# Designing a nanobody against an actinomycete AMP-binding enzyme domain

The target is an AMP-binding enzyme C-terminal domain-containing protein from Actinomycetota.

Target sequence: MAIVDRKKELYIVNGFNVSPAEVEALLLLEGSLAQAAVVGVPDPVSGEAGVAYVVPRPGTRADPEALRAWARANMSGYKVPRRMIVVDALPTNVNGKIDKLALRERLAHEG

Starting nanobody, numbered sequentially along the chain: QVQLQESGGGLVQAGGSLRLSCAASGNDFSKDIFGWYRQAPGKEREFVAAISSKGTTGYADSVKGRFTISRDNAKNTVYLQMNSLKPEDTAVYYCASAKPGYWGQGTQVTVSS

Predicted structure:
């Protein structure tokens, strides 16, 4: 069965597998973020593209362009999220875990 | 050019511990980001943990609370302390630099039930 839930483990950018968990962990290494959540979304050129929702540490500001520049310097290019979206908080499900379905719904409603 | 050599793998019973080491040479170790990855037979290589040049760490959910990544810049070495090991942790473990993506040859970890 080829219908494996790849949304939980991987998305594909130009044929390369990308792990959201890896990208999230790498982004946190920059130091200004309290949280990061990465989702893959459809993209007509690359197949899928990464979108990162990031929460700044208390008392800091996150600059999406600076974060993307840091990511380009610190990870392989295909892993760098296409978009960086700064938010105050990430949605959580009933178990207190980040609700990536809610994040994907936000992106779908943006048009 | 960088070379990475993993060591410390072996056979351990479930619930046990192992410490992996990754010796790096031929690079500017103190400024590099390093990670540990693993690959079980028939599966894709998966992320385990990463550590920044300043010692900030990140972990995959499956190992959080059980594994600890660390580094010793004086010895150009990265470590992975693995506690509370489970059969699901059985894999070849690889050390890697995050960019430009150099990899070691790997060390086998086998966790028996």

All structures and binding effects described here are predicted by computation, and none has been measured.

## CDR2, CDR1 and the helix around the target's Leu29

The first design carries G58A, in CDR2, and is predicted to boost binding. The binder's Gly58 only grazes the target's Ala25 and Leu29, whereas alanine rests its methyl group against Ala25. That small addition probably fills a gap beside the helix. This design becomes the incumbent, the best so far and the base for subsequent swaps.

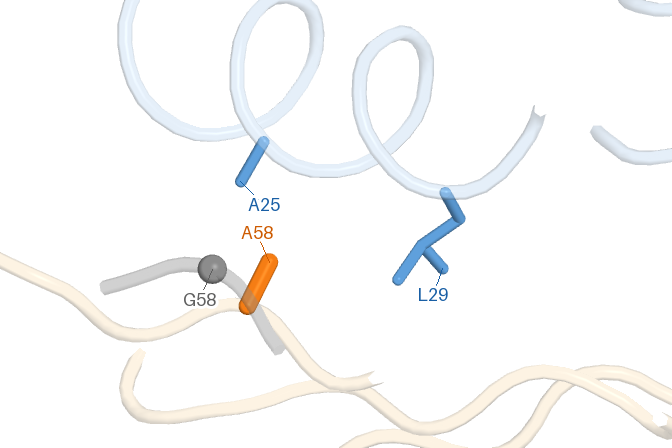
G58A beside the target's Ala25 and Leu29, with the old side chain in gray, the new one in orange and target residues in blue. The close-ups each come from a single predicted structure, whose polar contacts are dashed; only those that persist from model to model count as bonds in the text.

With I33F, in CDR1, predicted affinity decreases sharply. The binder's Ile33 sits against the target's Leu29, Trp70 and Asn74, but the phenylalanine version yields no reliable binding arrangement. The ring may be hard to accommodate in this particular design, though there are no dependable contacts to confirm that. Ile33 stays.

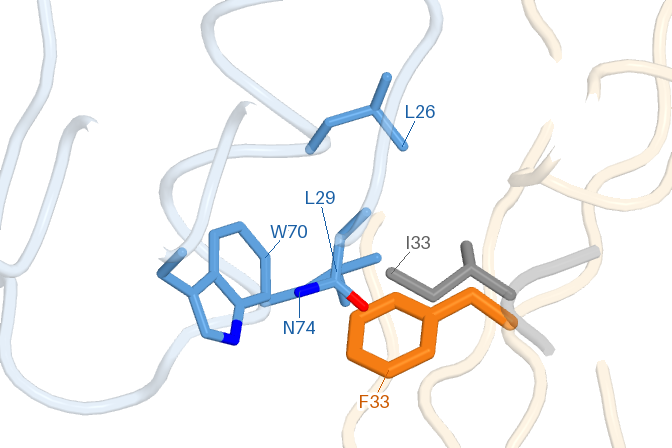
I33F with the target's Leu26, Leu29, Trp70 and Asn74.

Back in CDR2, T56W is predicted to be neutral. The binder's Thr56 leans on the target's Leu29, and tryptophan keeps that contact while reaching Gly31 and Arg57. Covering more surface brings no evident gain, so the incumbent stands.

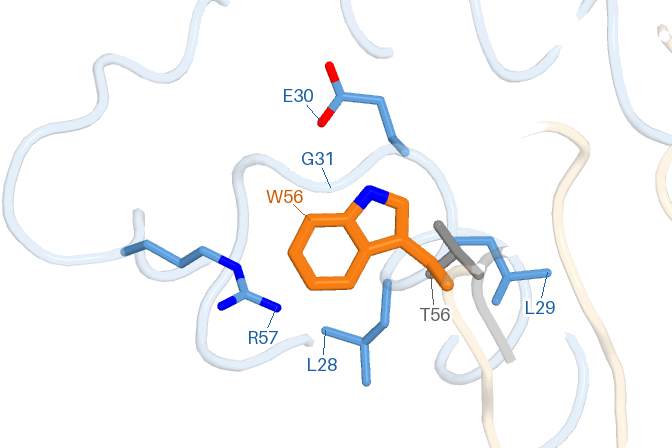
T56W near the target's Leu29, Gly31 and Arg57.

The paired swap A50S/T56L is predicted to weaken binding severely. In the incumbent, the binder's Ala50 skims the target's Leu26 and Leu29, and Thr56 rests on Leu29. The new design has no trustworthy placement on the target. A hydroxyl at position 50 might sit poorly beside leucines, but the two swaps cannot be judged separately, and both are dropped.

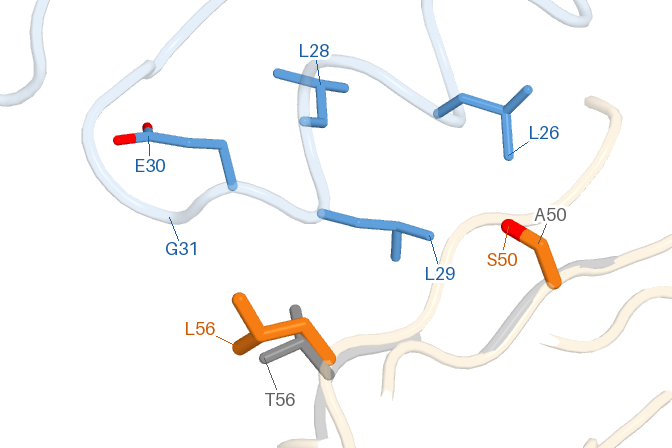
A50S/T56L laid onto the earlier design's pose, near the target's Leu26, Leu29 and Gly31.

For A58H, the predicted effect is negative. Histidine trades alanine's contact with the target's Ala25 for one with Leu28, and the interface rearranges. The binder's Ile33 and Ala98 pick up the target's Leu26, and its Ala50 settles on Leu29. Meanwhile, framework residues Tyr37 and Phe47 lose, respectively, a hydrogen bond and a packing contact to the target's Glu22, and the binder's Ser52 leaves Leu29. The polar ring may be a poor match for this nonpolar patch.

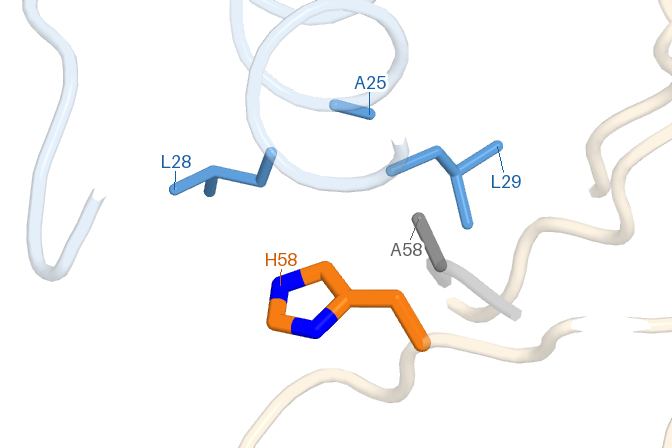
A58H with the target's Ala25, Leu28 and Leu29.

A58L leaves predicted affinity about where it was. Leucine keeps the target's Ala25 and adds Leu28 and Leu29. The binder's Tyr37, Phe47 and Ser52 suffer the same losses as with histidine, but its Ile33 gains the target's Leu26, its Tyr37 gains Ala21, and its Arg45 backbone hydrogen-bonds to Glu9. Gains and losses seem to cancel, and Ala58 remains.

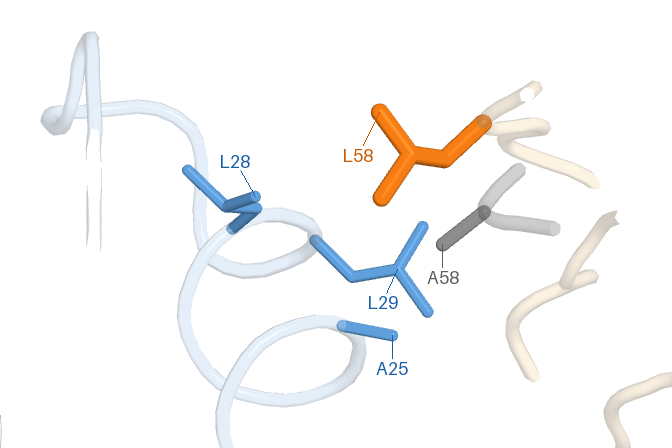
A58L with the target's Ala25, Leu28 and Leu29.

## CDR3, CDR2 and the target's two helices

Combining A50G/K99R is predicted to make little difference to binding. In CDR3, the binder's Lys99 hydrogen-bonds to the backbone of the target's Arg72 and lies against Ala73 and Met75, while arginine finds no lasting partner. The binder's Gly50 only brushes the target's Leu29, no longer reaching Leu26, and its Ile33 lets go of Leu29. The contacts do not explain why these losses cost so little. Neither swap is kept.

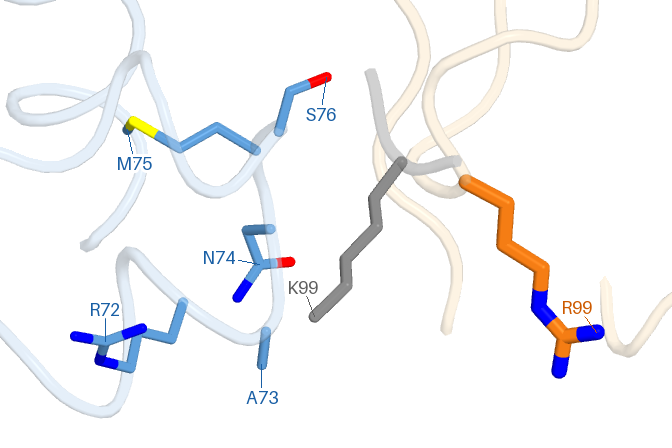
K99R beside the target's Arg72, Ala73 and Met75.

T56D/A58S is also predicted to be neutral. The binder's Ser58 touches the target's Ala25 and Leu29 and hydrogen-bonds to the Ala25 backbone. Its Asp56 has only a faint hold on Leu29 compared with threonine, and its Lys99 slips off the target's Ala73. The new bond may offset the lost packing, but the incumbent is unchanged.

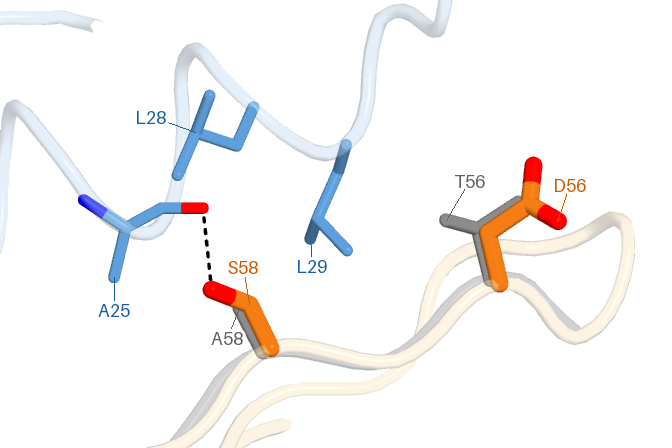
T56D/A58S with the target's Ala25, Leu28 and Leu29.

K99N is predicted to diminish binding. The binder's shorter, uncharged Asn99 gives up lysine's bond to the target's Arg72 backbone and just grazes Ala73 and Ser76. Losing that bond cannot be the whole story, since the arginine design loses it without an overall penalty. Length or positive charge may matter too, and Lys99 stays.

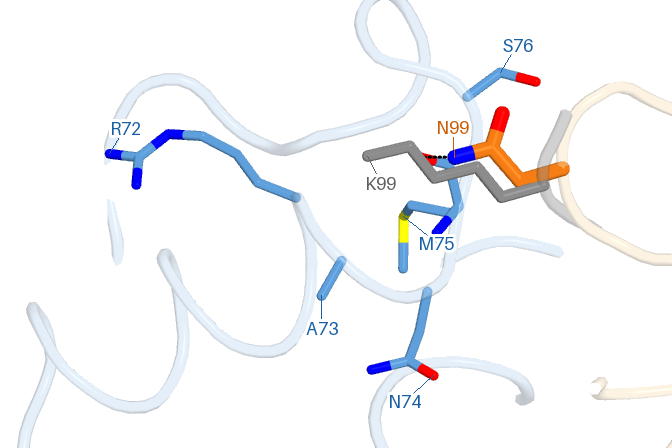
K99N near the target's Arg72, Ala73 and Ser76.

One position earlier in CDR3, A98S has essentially no predicted effect. The binder's Ala98 uses its backbone to hydrogen-bond with the target's Ser76, whereas serine bonds to the backbone of Asn74. The binder's Lys99 also loses touch with the target's Ala73. This looks like an even exchange of polar contacts, and it is not adopted.

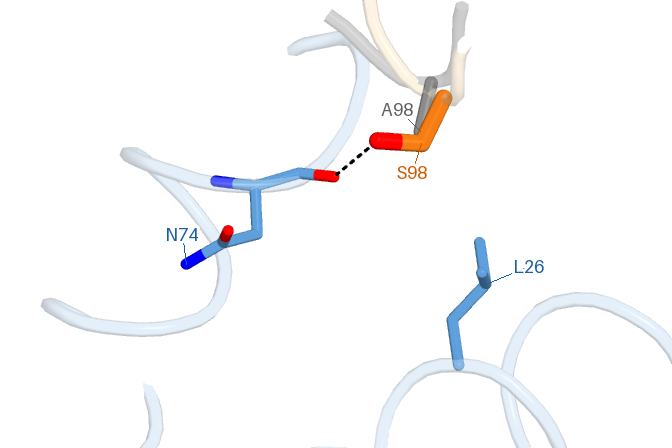
A98S with the target's Leu26 and Asn74.

A98I is predicted to strengthen binding. In place of alanine's backbone bond to the target's Ser76, the binder's Ile98 presses against Leu26. Shielding that leucine from water with a branched nonpolar side chain is probably worth more than the lost bond. The design takes over as incumbent, carrying Ala58 and Ile98.

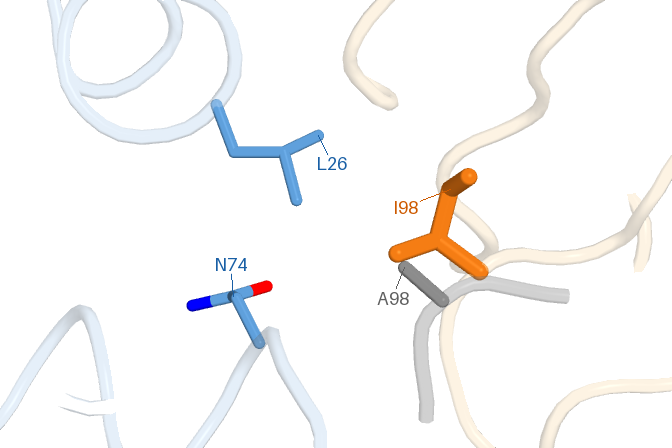
A98I with the target's Leu26 and Asn74.

Predicted affinity decreases steeply with I98N. Asparagine replaces the firm contact on the target's Leu26 with glancing ones to Leu26, Asn74, Met75 and Ser76, and the binder's Lys99 comes away from Asn74. Unlike serine at this position, the amide finds no hydrogen bond to the target, which may make it costly beside a leucine. Ile98 is retained.

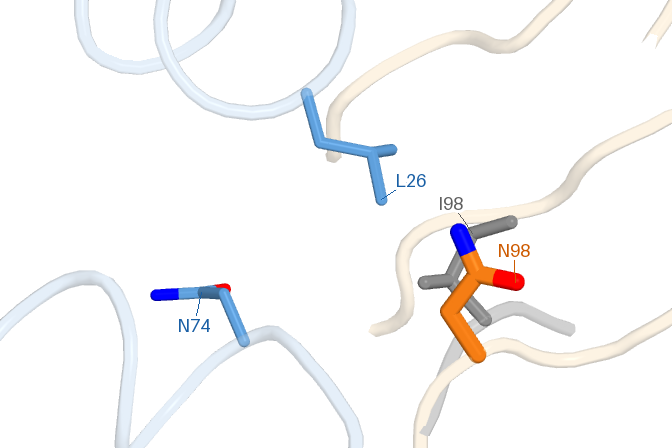
I98N with the target's Leu26 and Asn74.

In CDR2, A58R is predicted to be strongly deleterious. The binder's Arg58 extends beyond the target's Ala25 to Leu28 and Leu29, the same residues that leucine reaches. The contacts alone therefore do not account for the drop. A likely cause is that arginine brings a charge onto a nonpolar patch with no acidic partner. The swap is discarded.

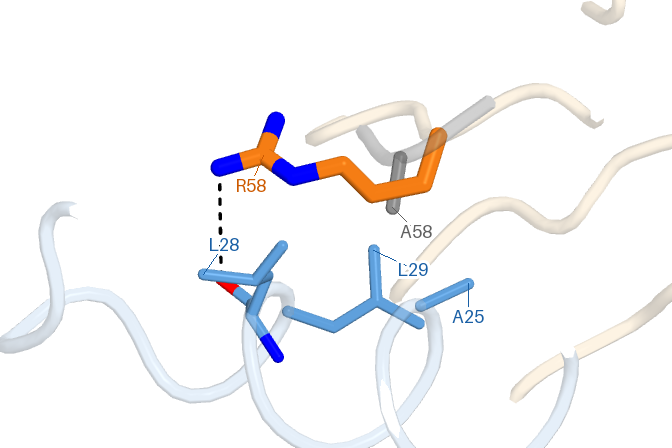
A58R with the target's Ala25, Leu28 and Leu29.

Returning to CDR3, I98F is predicted to diminish binding greatly. Phenylalanine still meets the target's Leu26, but the binder's Ile33 loses Leu29, and its Lys99 loses both the Arg72 backbone bond and the Asn74 contact. A salt bridge forms between the binder's Glu46 and the target's Lys8 without making up the deficit. The ring appears too bulky, displacing its neighbors, so the incumbent holds.

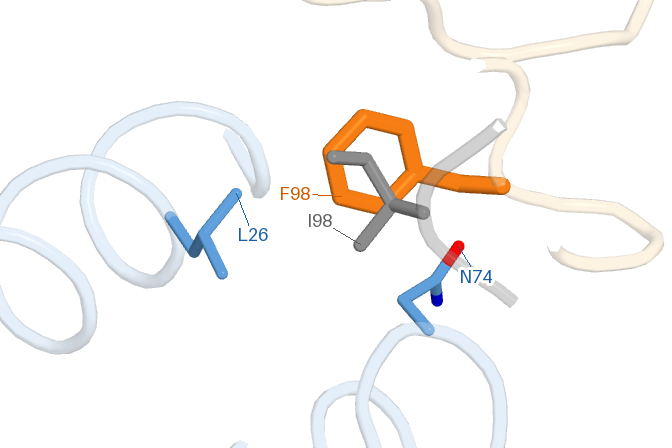
I98F with the target's Leu26 and Asn74.

I98V is predicted to be neutral. Valine is one carbon smaller than isoleucine and nestles against the target's Leu26 in the same way. This suggests that either compact, branched side chain suits the site. The incumbent keeps Ile98.

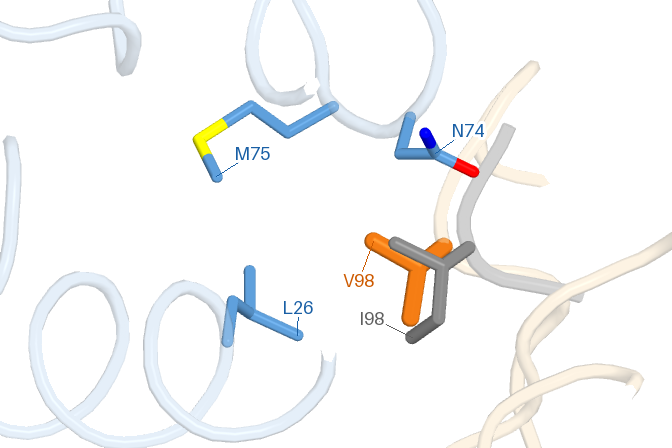
I98V with the target's Leu26, Asn74 and Met75.

## The binder's loops around the target's Leu29 and Glu30

For T56R, in CDR2, predicted affinity increases. The binder's Arg56 preserves threonine's contact with the target's Leu29, stretches along Glu30 and Gly31, and hydrogen-bonds to the Glu30 backbone. The binder's Ile98 also gains the target's Met75. Backbone carbonyls at the end of a helix are good partners for arginine, which may explain why it helps where tryptophan's extra surface does not. Arg56 joins Ala58 and Ile98 in the new incumbent.

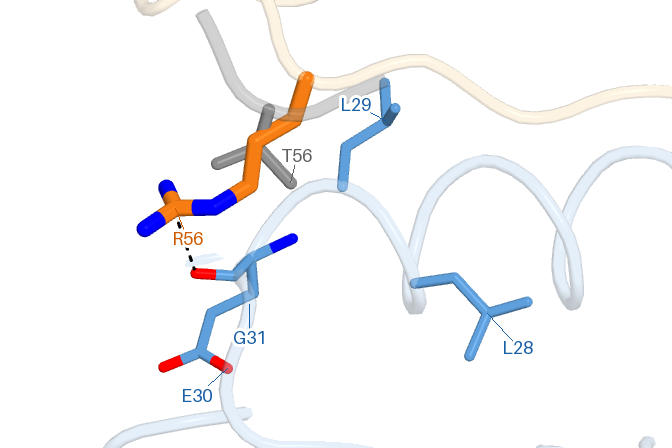
T56R with the target's Leu29, Glu30 and Gly31.

The predicted effect of S52F/K99V is strongly negative. The binder's Ser52 had rested on the target's Leu29, and its Lys99 had engaged Arg72, Asn74 and Met75. Now the nanobody is modelled in a different position. Its Phe52 meets the target's Pro42 and Gly111, while its Val99 lies against Leu101, Arg104 and Glu105, with a backbone hydrogen bond to Arg104. Either swap could have unsettled the original fit, and neither is kept.

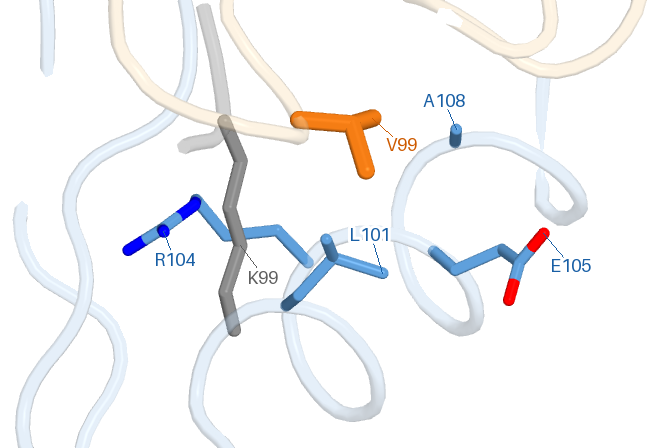
K99V with the old binder laid onto the new pose, near the target's Leu101, Arg104 and Glu105.

In CDR1, D32L/I33F is predicted to be beneficial. The binder's position 32 has no persistent target contact as either aspartate or leucine, and its Phe33 meets the target's Leu29, Trp70 and Asn74, just as isoleucine does. The contacts leave the gain unexplained. I33F alone fared very badly earlier, so Leu32, or the Ile98 and Arg56 acquired since, may help accommodate the ring. Neither swap can take the credit alone, and both are carried forward.

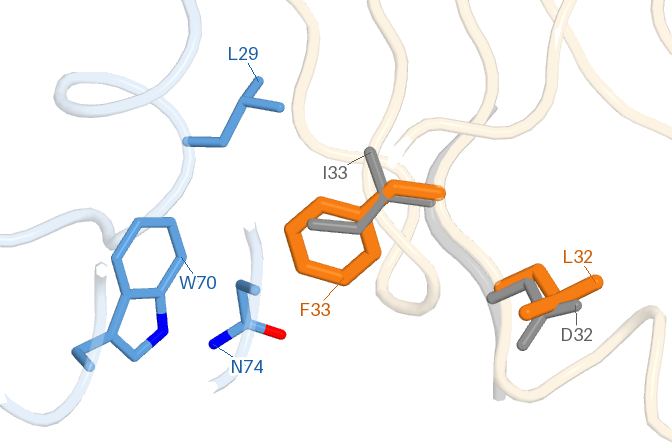
D32L/I33F with the target's Leu29, Trp70 and Asn74.

## What this target wants from a binder

The best design carries D32L/I33F/T56R/G58A/A98I. It is predicted to bind far more strongly than the starting nanobody, with a confidently modelled interface.

Final sequence: QVQLQESGGGLVQAGGSLRLSCAASGNDFSKLFFGWYRQAPGKEREFVAAISSKGRTAYADSVKGRFTISRDNAKNTVYLQMNSLKPEDTAVYYCASIKPGYWGQGTQVTVSS

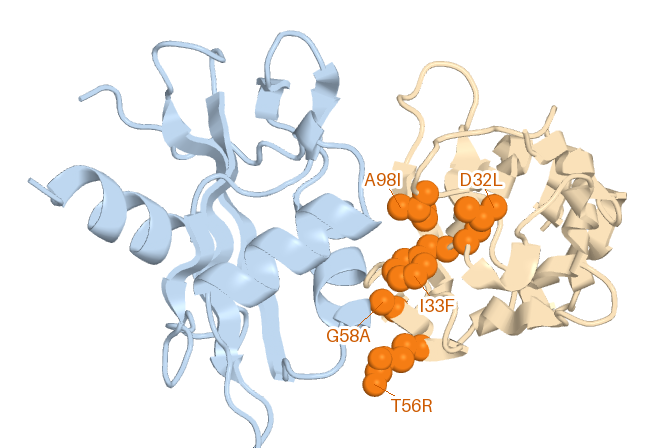
The whole final complex, with the target in pale blue, the binder in pale orange and the side chains that differ from the start as orange spheres.

The predictions favor closely fitted nonpolar side chains over the target's Ala25, Leu26, Leu29 and Trp70. At binder position 98, that means isoleucine or valine against Leu26, avoiding asparagine and bulky phenylalanine. At binder position 58, alanine is enough to cover Ala25, leucine adds nothing overall, and histidine and especially arginine are disfavored. Binder position 33 takes a hydrophobic residue against Leu29 and Trp70, with phenylalanine favored only in the design that also has Leu32, Arg56 and Ile98.

Around that patch, the predictions favor long, positively charged side chains that reach the target's backbone: the binder's Arg56 at Glu30, and its Lys99, rather than asparagine, at Arg72. The binder's Ser52 stays on Leu29, and its framework Tyr37 and Phe47 engage the target's Glu22, although none of these three is tested by a swap of its own. Added bulk is no guarantee of better predicted binding, and a swap's value can depend on the residues around it.